The starting design is a 122-residue nanobody directed at an anti-sigma factor antagonist from Pseudomonadota. All structures and outcomes here are computed rather than measured, so real binding may differ.

Target sequence: MNLPTREQAGVLIVSVSGRIDHNASEEFTKALEPLLDRCAKGCPALLLDFSGVDYISSAGLRVLMLASRRSKVQQGVFAIAALQPMVQEVFAISRFNLIVPCYISVDAACRVIGA

Starting nanobody: QVQLVESGGGLVQAGGSLRLSCAASGRTSSILIMAWFRRAPGKEREFVAAISWSSGRTYYTDSVKGRFTISRDHAKNTVSLQMNSLRPEDTAVYYCAALHVPTRTGRLVLSWGQGTRVTVSA

Structure prediction before any mutation:
């Protein structure tokens, strides 16, 4: 799984795309790990741009939950933005937005979590 | 922001029907999804049904498929849950929920009503 990055407003933005199903969850975990290493106190916030994600499973949500827990231990800022409508439904159903901050857009997230 | 008020709960015999309604008020233009959850005695709150506000696409938990129907009315800013073929295990407090976006931060927030009690007797 390839996770392109860019910076905006002091935020490290990670582009995620495709389906995050059971089969993709291990690969997603491994690809996300080096980015999470940099999600710590005094470091740029880590923002996942989900605009390219059209599906996420319970296994995918677990990866995000564990990433959120790790970022909190490291005193980093971790958030998600730009959920597609079907993923919004999964997050509402699972109440996942209570676990990880979610924003309607990357720009909105950057205004809140940026430097 | 968004306030949600449920109605239509009550006592009904197994096999019967009830229609729940949820009226949304306040900044309703920011609503993305309306949903119903329920909490049975001694259990955690669980998902029942959801409807995308703009598209009308619906989702149901497996145990209610074919028996419950969620619908929306844009003009009244209401979501309804028609519950048919009710069973004792459907007994719960039913909560209306809305996933919406407050204006200032763009953050997605899940807001809740106070709930309406449904009791299904054998």
């Amino acid at each position: 799984m390839n996770l392109p990055t860019r910076e905006q407003a002091g935020v490290l933005i990670v582009s995620v795309s495709g389906r995050i199903d059971h089969n993709a969850s291990e690969e997603f975990t491994k690809a996300l790990e080096p980015l999470l290493d940099r999600c710590a106190k005094g470091c740029p916030a880590l923002l996942l741009d989900f605009s390219g994600v059209d599906y996420i499973s319970s296994a995918g949500l677990r990866v995000l939950m564990l990433a959120s827990r790790r970022s909190k231990v490291q005193q980093g800022v971790f958030a998600i933005a730009a959920l597609q409508p079907m993923v919004q439904e999964v997050f509402a159903i699972s109440r996942f937005n209570l676990i990880v901050p979610c924003y309607i857009s990357v720009d909105a997230a950057c205004r809140v979590i940026g430097a | 922001q968004v306030q949600l008020v449920e109605s239509g709960g009550g006592l009904v015999q197994a096999g019967g029907s009830l229609r729940l309604s949820c009226a949304a008020s306040g900044r309703t233009s920011s609503i993305l999804i309306m949903a119903w959850f329920r909490r049975a005695p001694g259990k955690e709150r669980e998902f029942v049904a959801a409807i995308s506000w703009s598209s009308g696409r619906t989702y149901y938990t497996d145990s209610v498929k074919g028996r419950f129907t969620i619908s929306r009315d844009h003009a009244k800013n209401t979501v309804s849950l028609q519950m048919n073929s009710l069973r004792p295990e459907d007994t719960a407090v039913y909560y209306c929920a809305a996933l919406h976006v407050p204006t200032r931060t763009g953050r997605l927030v899940l807001s809740w009503g106070q709930g309406t009690r449904v009791t299904v007797s054998a």

Numbering is sequential along each chain, not by an antibody scheme. The binder's Ile33, Phe47, Arg57, Tyr59 and Leu99 gather around a target helix bearing Gln88, Glu89, Ala92 and Ile93, while several framework residues meet the target's Arg95. The binder's CDR3 loop runs alongside target residues Pro101 to Ile104. Every substitution below is in the binder, and the starting design is the first lead.

Can you tell me whether Gly106 to Lys affects binding?

Prediction: It seems to, and binding weakens sharply. This CDR3 glycine forms a backbone hydrogen bond with the target's Ile104, whereas the lysine variant cannot be placed reliably on the target. A long side chain may not fit where the backbones come so close.

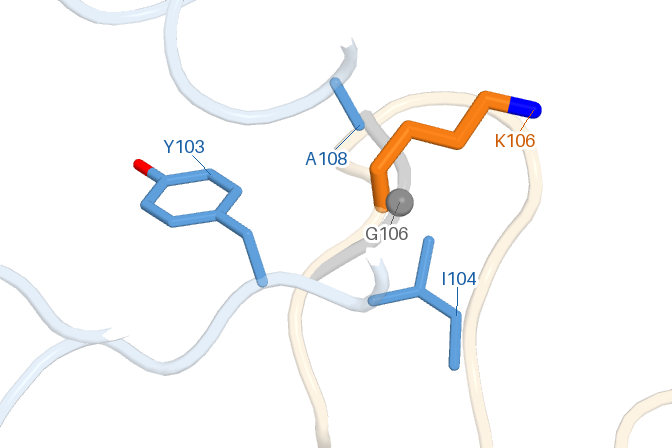
Gly106 to Lys is shown near the target's Tyr103, Ile104 and Ala108, with the old residue gray, the new one orange and target residues blue. Throughout, dashed lines are the polar contacts of just the one model drawn; the discussion ignores those that don't recur across predictions.

Could Arg107 to Gly boost binding?

Prediction: No, it likely reduces binding greatly. Arg107 in CDR3 rests against the target's Pro101 and Tyr103, and with glycine no dependable binding arrangement emerges. Removing the side chain probably costs that packing and makes the loop floppier.

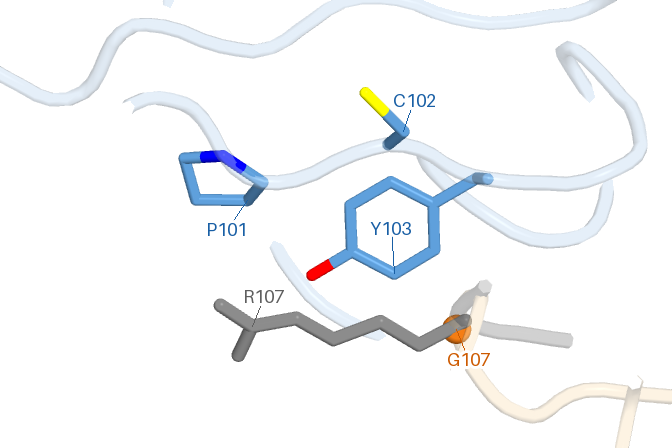
Arg107 to Gly is overlaid on the earlier design's pose, beside the target's Pro101, Cys102 and Tyr103.

In your view, does Gly106 to Glu make the nanobody stick better?

Prediction: No, it makes binding much worse. The modelled complex, once hydrogen-bonded here to the target's Ile104, becomes uncertain. Since both charges fare badly, crowding or backbone shape is a likelier cause than electrostatics.

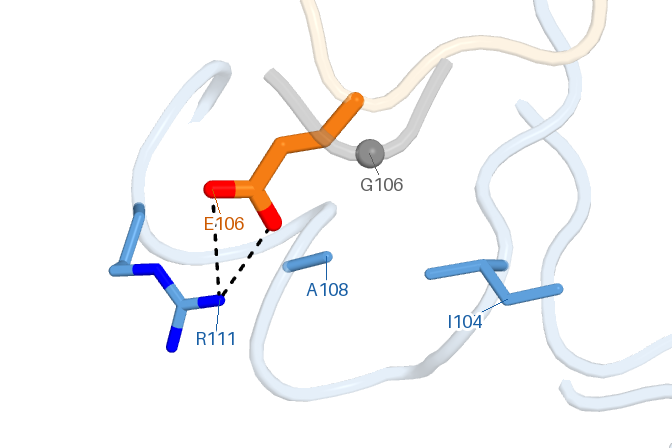
Gly106 to Glu is shown with the target's Ile104, Ala108 and Arg111.

Does the Leu108 to Arg variant retain less affinity than the current lead?

Prediction: Yes, far less. Leu108 in CDR3 pairs its backbone with the target's Cys102 and nestles against that residue, Tyr103 and Ile104. Arginine leaves the binder without a convincing fit, plausibly because it brings a charge into a largely nonpolar patch.

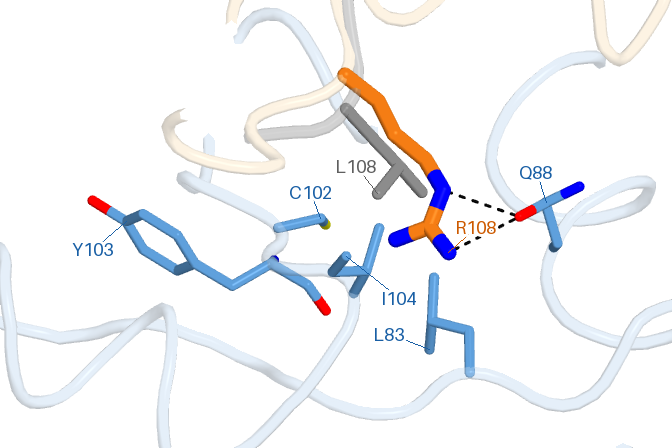
Leu108 to Arg appears among the target's Leu83, Cys102, Tyr103 and Ile104.

Is Thr105 to Asp together with Gly106 to Leu an upgrade?

Prediction: No, a large downgrade. In the lead, these CDR3 residues meet the target's Val112 and Ile104 respectively, but the variant has no trustworthy placement. Losing the glycine may be enough, though the aspartate's share cannot be separated out.

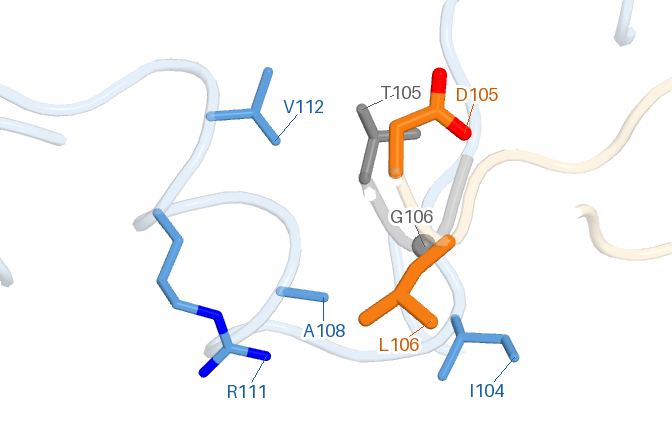
Thr105 to Asp and Gly106 to Leu are shown near the target's Ile104, Ala108, Arg111 and Val112.

Does combining Arg57 to His with Leu99 to Ile affect binding?

Prediction: It seems to, with binding much weaker. Arg57 in CDR2 forms a salt bridge with the target's Glu89, and Leu99 in CDR3 touches the target's Gln88 and Ala92. How the variant sits is unclear. Shorter, mostly neutral histidine may forfeit the bridge, and isoleucine may fit the helix poorly, so either could be responsible.

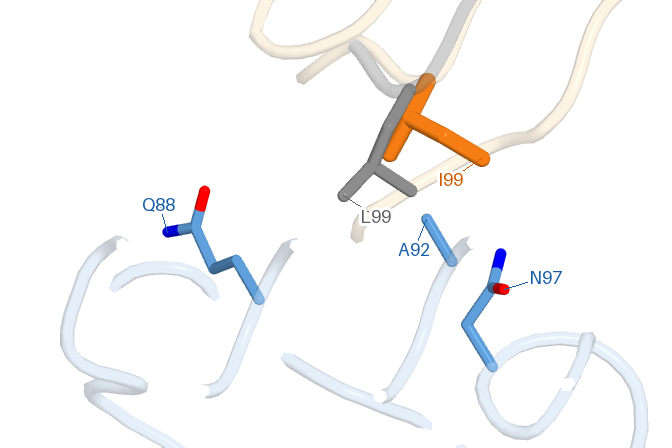
Leu99 to Ile is shown beside the target's Gln88, Ala92 and Asn97.

Could Leu99 to Phe strengthen the hold on the target?

Prediction: Yes, it likely boosts binding greatly. Phenylalanine keeps the contacts with the target's Gln88 and Ala92 and also reaches Asn97, suggesting that the ring fills space leucine leaves open. Elsewhere, the binder's Arg45 no longer lies close to the like charge of the target's Arg95, while the binder's Phe37 and Leu108 lose touch with the target's Ile93 and Tyr103 respectively. This variant becomes the current lead.

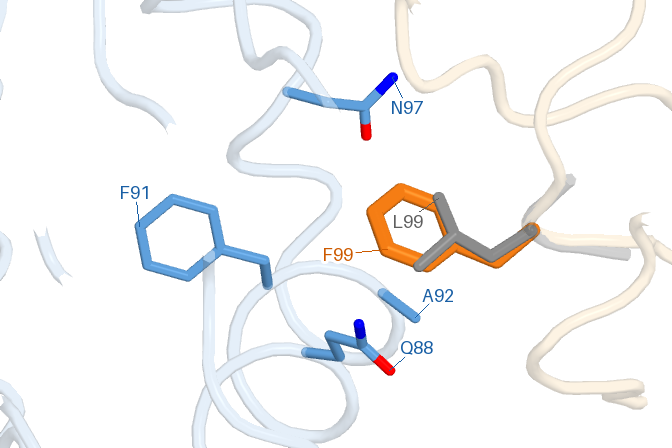
Leu99 to Phe appears with the target's Gln88, Phe91, Ala92 and Asn97.

Would you expect Ile33 to Asn to make the binder stick better?

Prediction: No, binding is far worse. Ile33 in CDR1 lies across the target's Gln88, Glu89 and Ala92, and asparagine yields no well-defined complex. The two are similar in size, so the loss of hydrophobic surface is the probable cause.

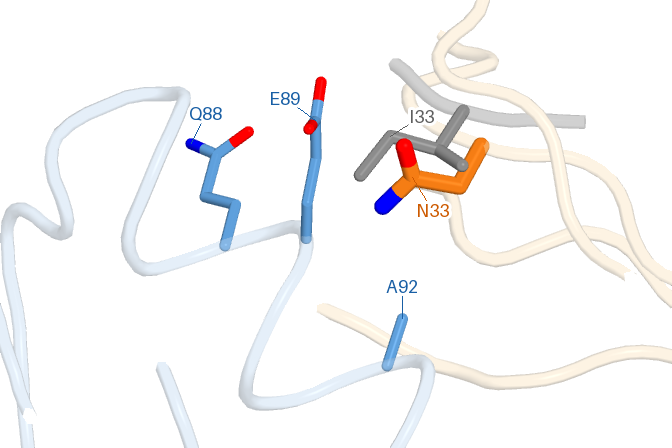
Ile33 to Asn is shown against the target's Gln88, Glu89 and Ala92.

Does the Phe99 to Ile variant retain less affinity than the current lead?

Prediction: Yes, much less. Without the ring spanning the target's Gln88, Ala92 and Asn97, the binder's position becomes doubtful. Because leucine does support a modelled complex, isoleucine's branching next to the backbone may be the trouble, which could also account for the earlier pairing with His57.

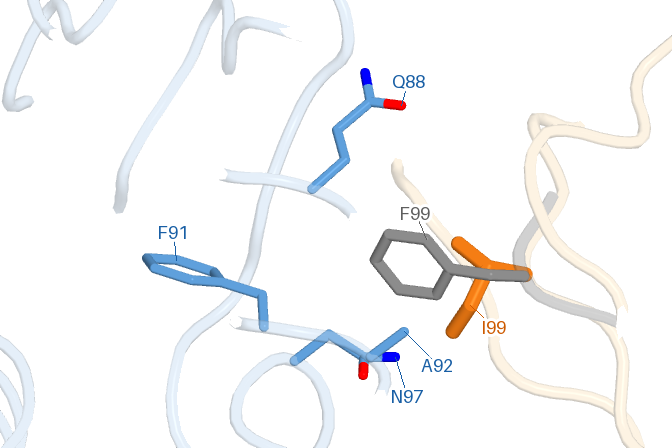
Phe99 to Ile is shown with the target's Gln88, Phe91, Ala92 and Asn97.

Is Ile33 to Ser plus Leu108 to Asp an upgrade?

Prediction: No, a steep downgrade. The original residues contact the target's helix and its Cys102 respectively, and the variant finds no reliable seat. Both substitutions trade a hydrophobic side chain for a polar one, and both may contribute.

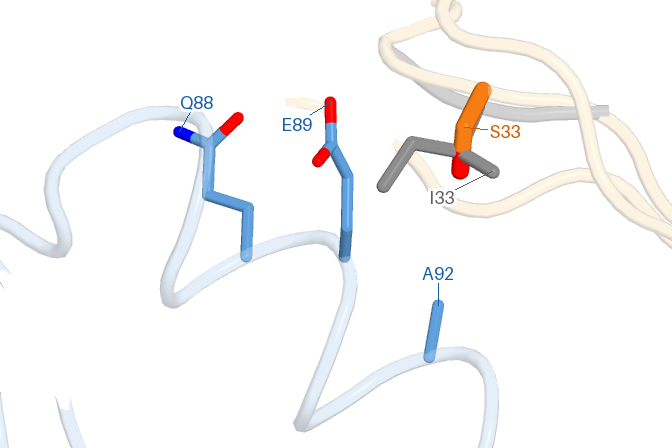
Ile33 to Ser is overlaid on the earlier design's pose, near the target's Gln88, Glu89 and Ala92.

Can you tell me whether Gly106 to Ser changes binding?

Prediction: It seems to, weakening it severely. The arrangement that bonds this backbone to the target's Ile104 again becomes uncertain. Even a small, neutral side chain is costly, suggesting that the site needs glycine's compactness or its unusual backbone angles.

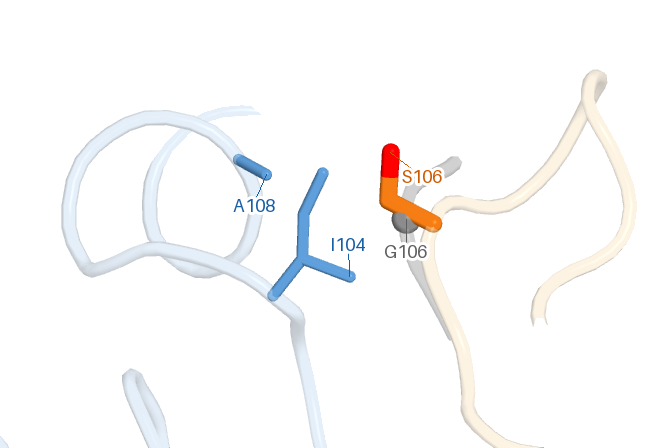
Gly106 to Ser appears beside the target's Ile104 and Ala108.

Could Ser52 to Ala boost binding?

Prediction: Yes, it likely does. Serine at this CDR2 position only grazes the target's Glu89, whereas alanine settles against it, and the binder's Arg57 gains contact with the target's Met86. Dropping the hydroxyl may let CDR2 sit more snugly on the helix. Ala52 joins Phe99 in the current lead.

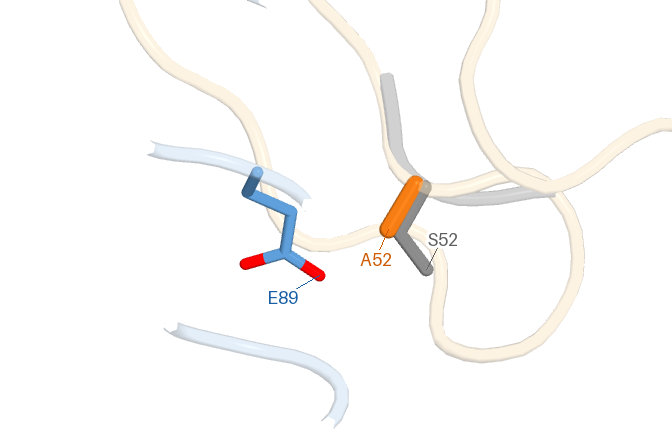
Ser52 to Ala is shown next to the target's Glu89.

In your view, does Leu108 to Ile help the binder stick?

Prediction: No, it makes binding worse. Isoleucine preserves both the backbone hydrogen bond and the packing with the target's Cys102. Elsewhere, the binder's Leu110 picks up the target's Leu98, but its Phe99 loses the target's Gln88. Different branching may shift CDR3, although the local contacts do not explain the decline.

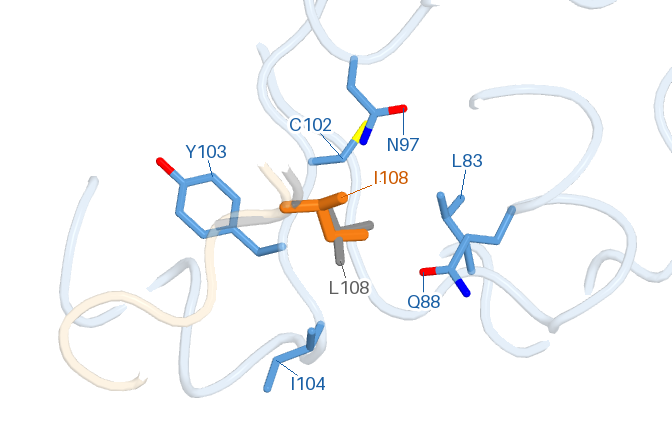
Leu108 to Ile appears among the target's Leu83, Asn97, Cys102, Tyr103 and Ile104.

Does the variant with Tyr59 to His and Pro102 to Asp retain less affinity than the current lead?

Prediction: No, it holds more. His59 in CDR2, like tyrosine, hydrogen-bonds to the target's Glu89 and leans on Glu89 and Ile93. Binder position 102 in CDR3 makes no lasting target contact before or after. The binder's Leu108, however, gains a backbone hydrogen bond to the target's Asn97 and contact with its Tyr103 and Ile104. Replacing proline may let the loop relax, but neither substitution is tested alone. Both enter the current lead.

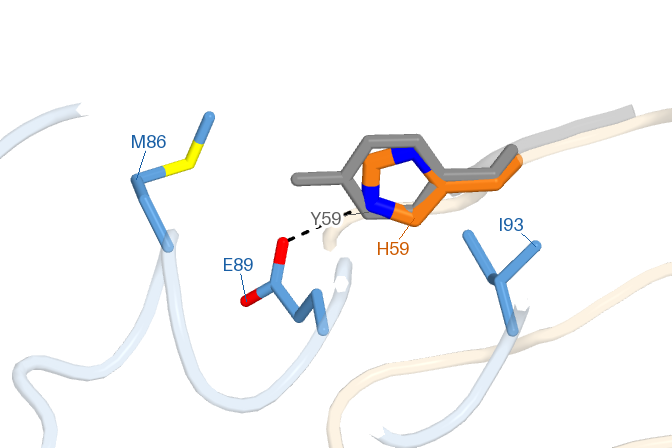
Tyr59 to His is shown with the target's Met86, Glu89 and Ile93.

Is Arg107 to Gln an upgrade?

Prediction: No, more of a sidegrade. Glutamine stays against the target's Tyr103 but gives up its Pro101. Taken with the glycine result, this suggests that a fairly long side chain matters more than positive charge. The lead keeps arginine.

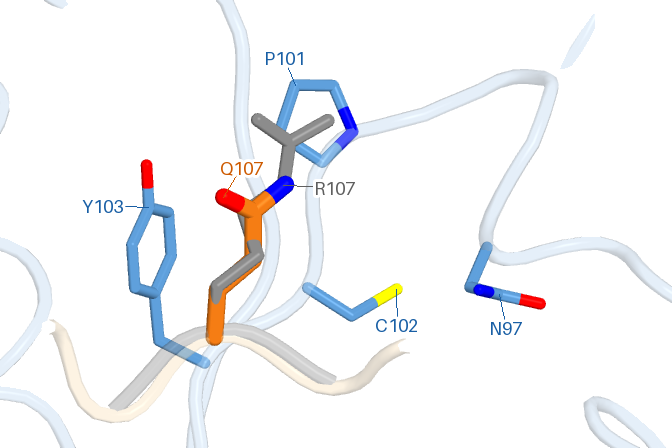
Arg107 to Gln appears near the target's Asn97, Pro101, Cys102 and Tyr103.

Does Thr105 to Met affect how the nanobody binds?

Prediction: It doesn't appear to. Either residue touches the target's Val112, while the binder's Leu108 loses contact with the target's Tyr103 in the variant. The extra hydrophobic length seems to bring no net benefit, so threonine stays.

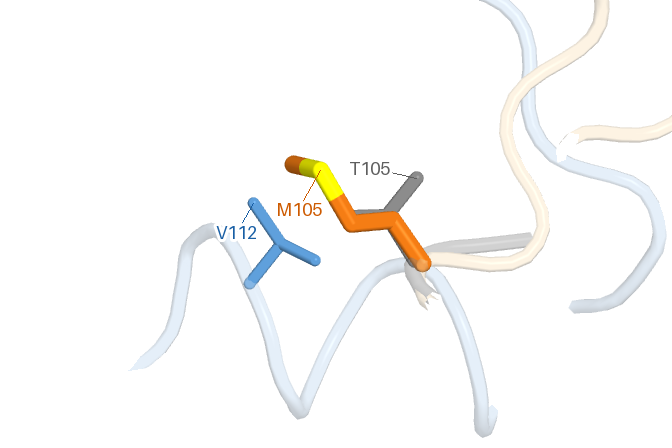
Thr105 to Met is shown beside the target's Val112.

The best design overall carries Ser52 to Ala, Tyr59 to His, Leu99 to Phe and Pro102 to Asp. It is predicted to bind far better than the start, with a confidently modelled interface.

Final nanobody: QVQLVESGGGLVQAGGSLRLSCAASGRTSSILIMAWFRRAPGKEREFVAAIAWSSGRTHYTDSVKGRFTISRDHAKNTVSLQMNSLRPEDTAVYYCAAFHVDTRTGRLVLSWGQGTRVTVSA

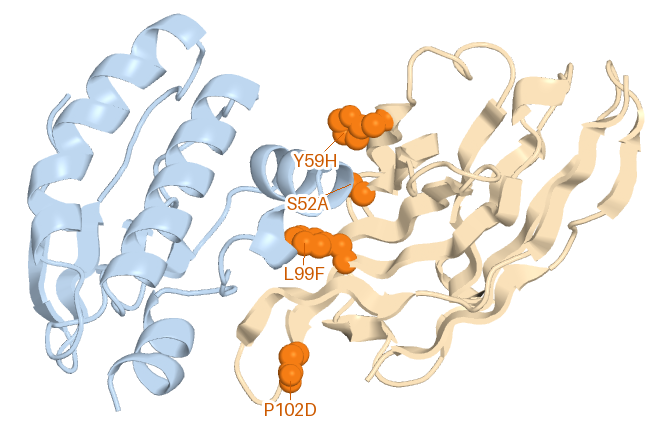
The whole final complex is shown with the target pale blue, the binder pale orange and side chains that differ from the start as orange spheres.

Against the target's helix, the predictions favor close hydrophobic packing from the binder: aromatic Phe99, aliphatic Ile33 and small Ala52. The binder's Arg57 and His59 give the target's Glu89 polar partners, with His59 favored in company with Asp102. The binder's Phe37, Arg45, Leu110 and Trp112 surround the target's Arg95, though no variant tests them.

Along the target's loop, the predictions favor backbone pairing through the binder's Gly106 and Leu108, with a long side chain such as arginine or glutamine between them. Binder position 105 accepts threonine or methionine. The choices to avoid in the binder are a side chain at 106, glycine at 107, isoleucine at 99 or 108, a polar residue at 33 and a charge at 108.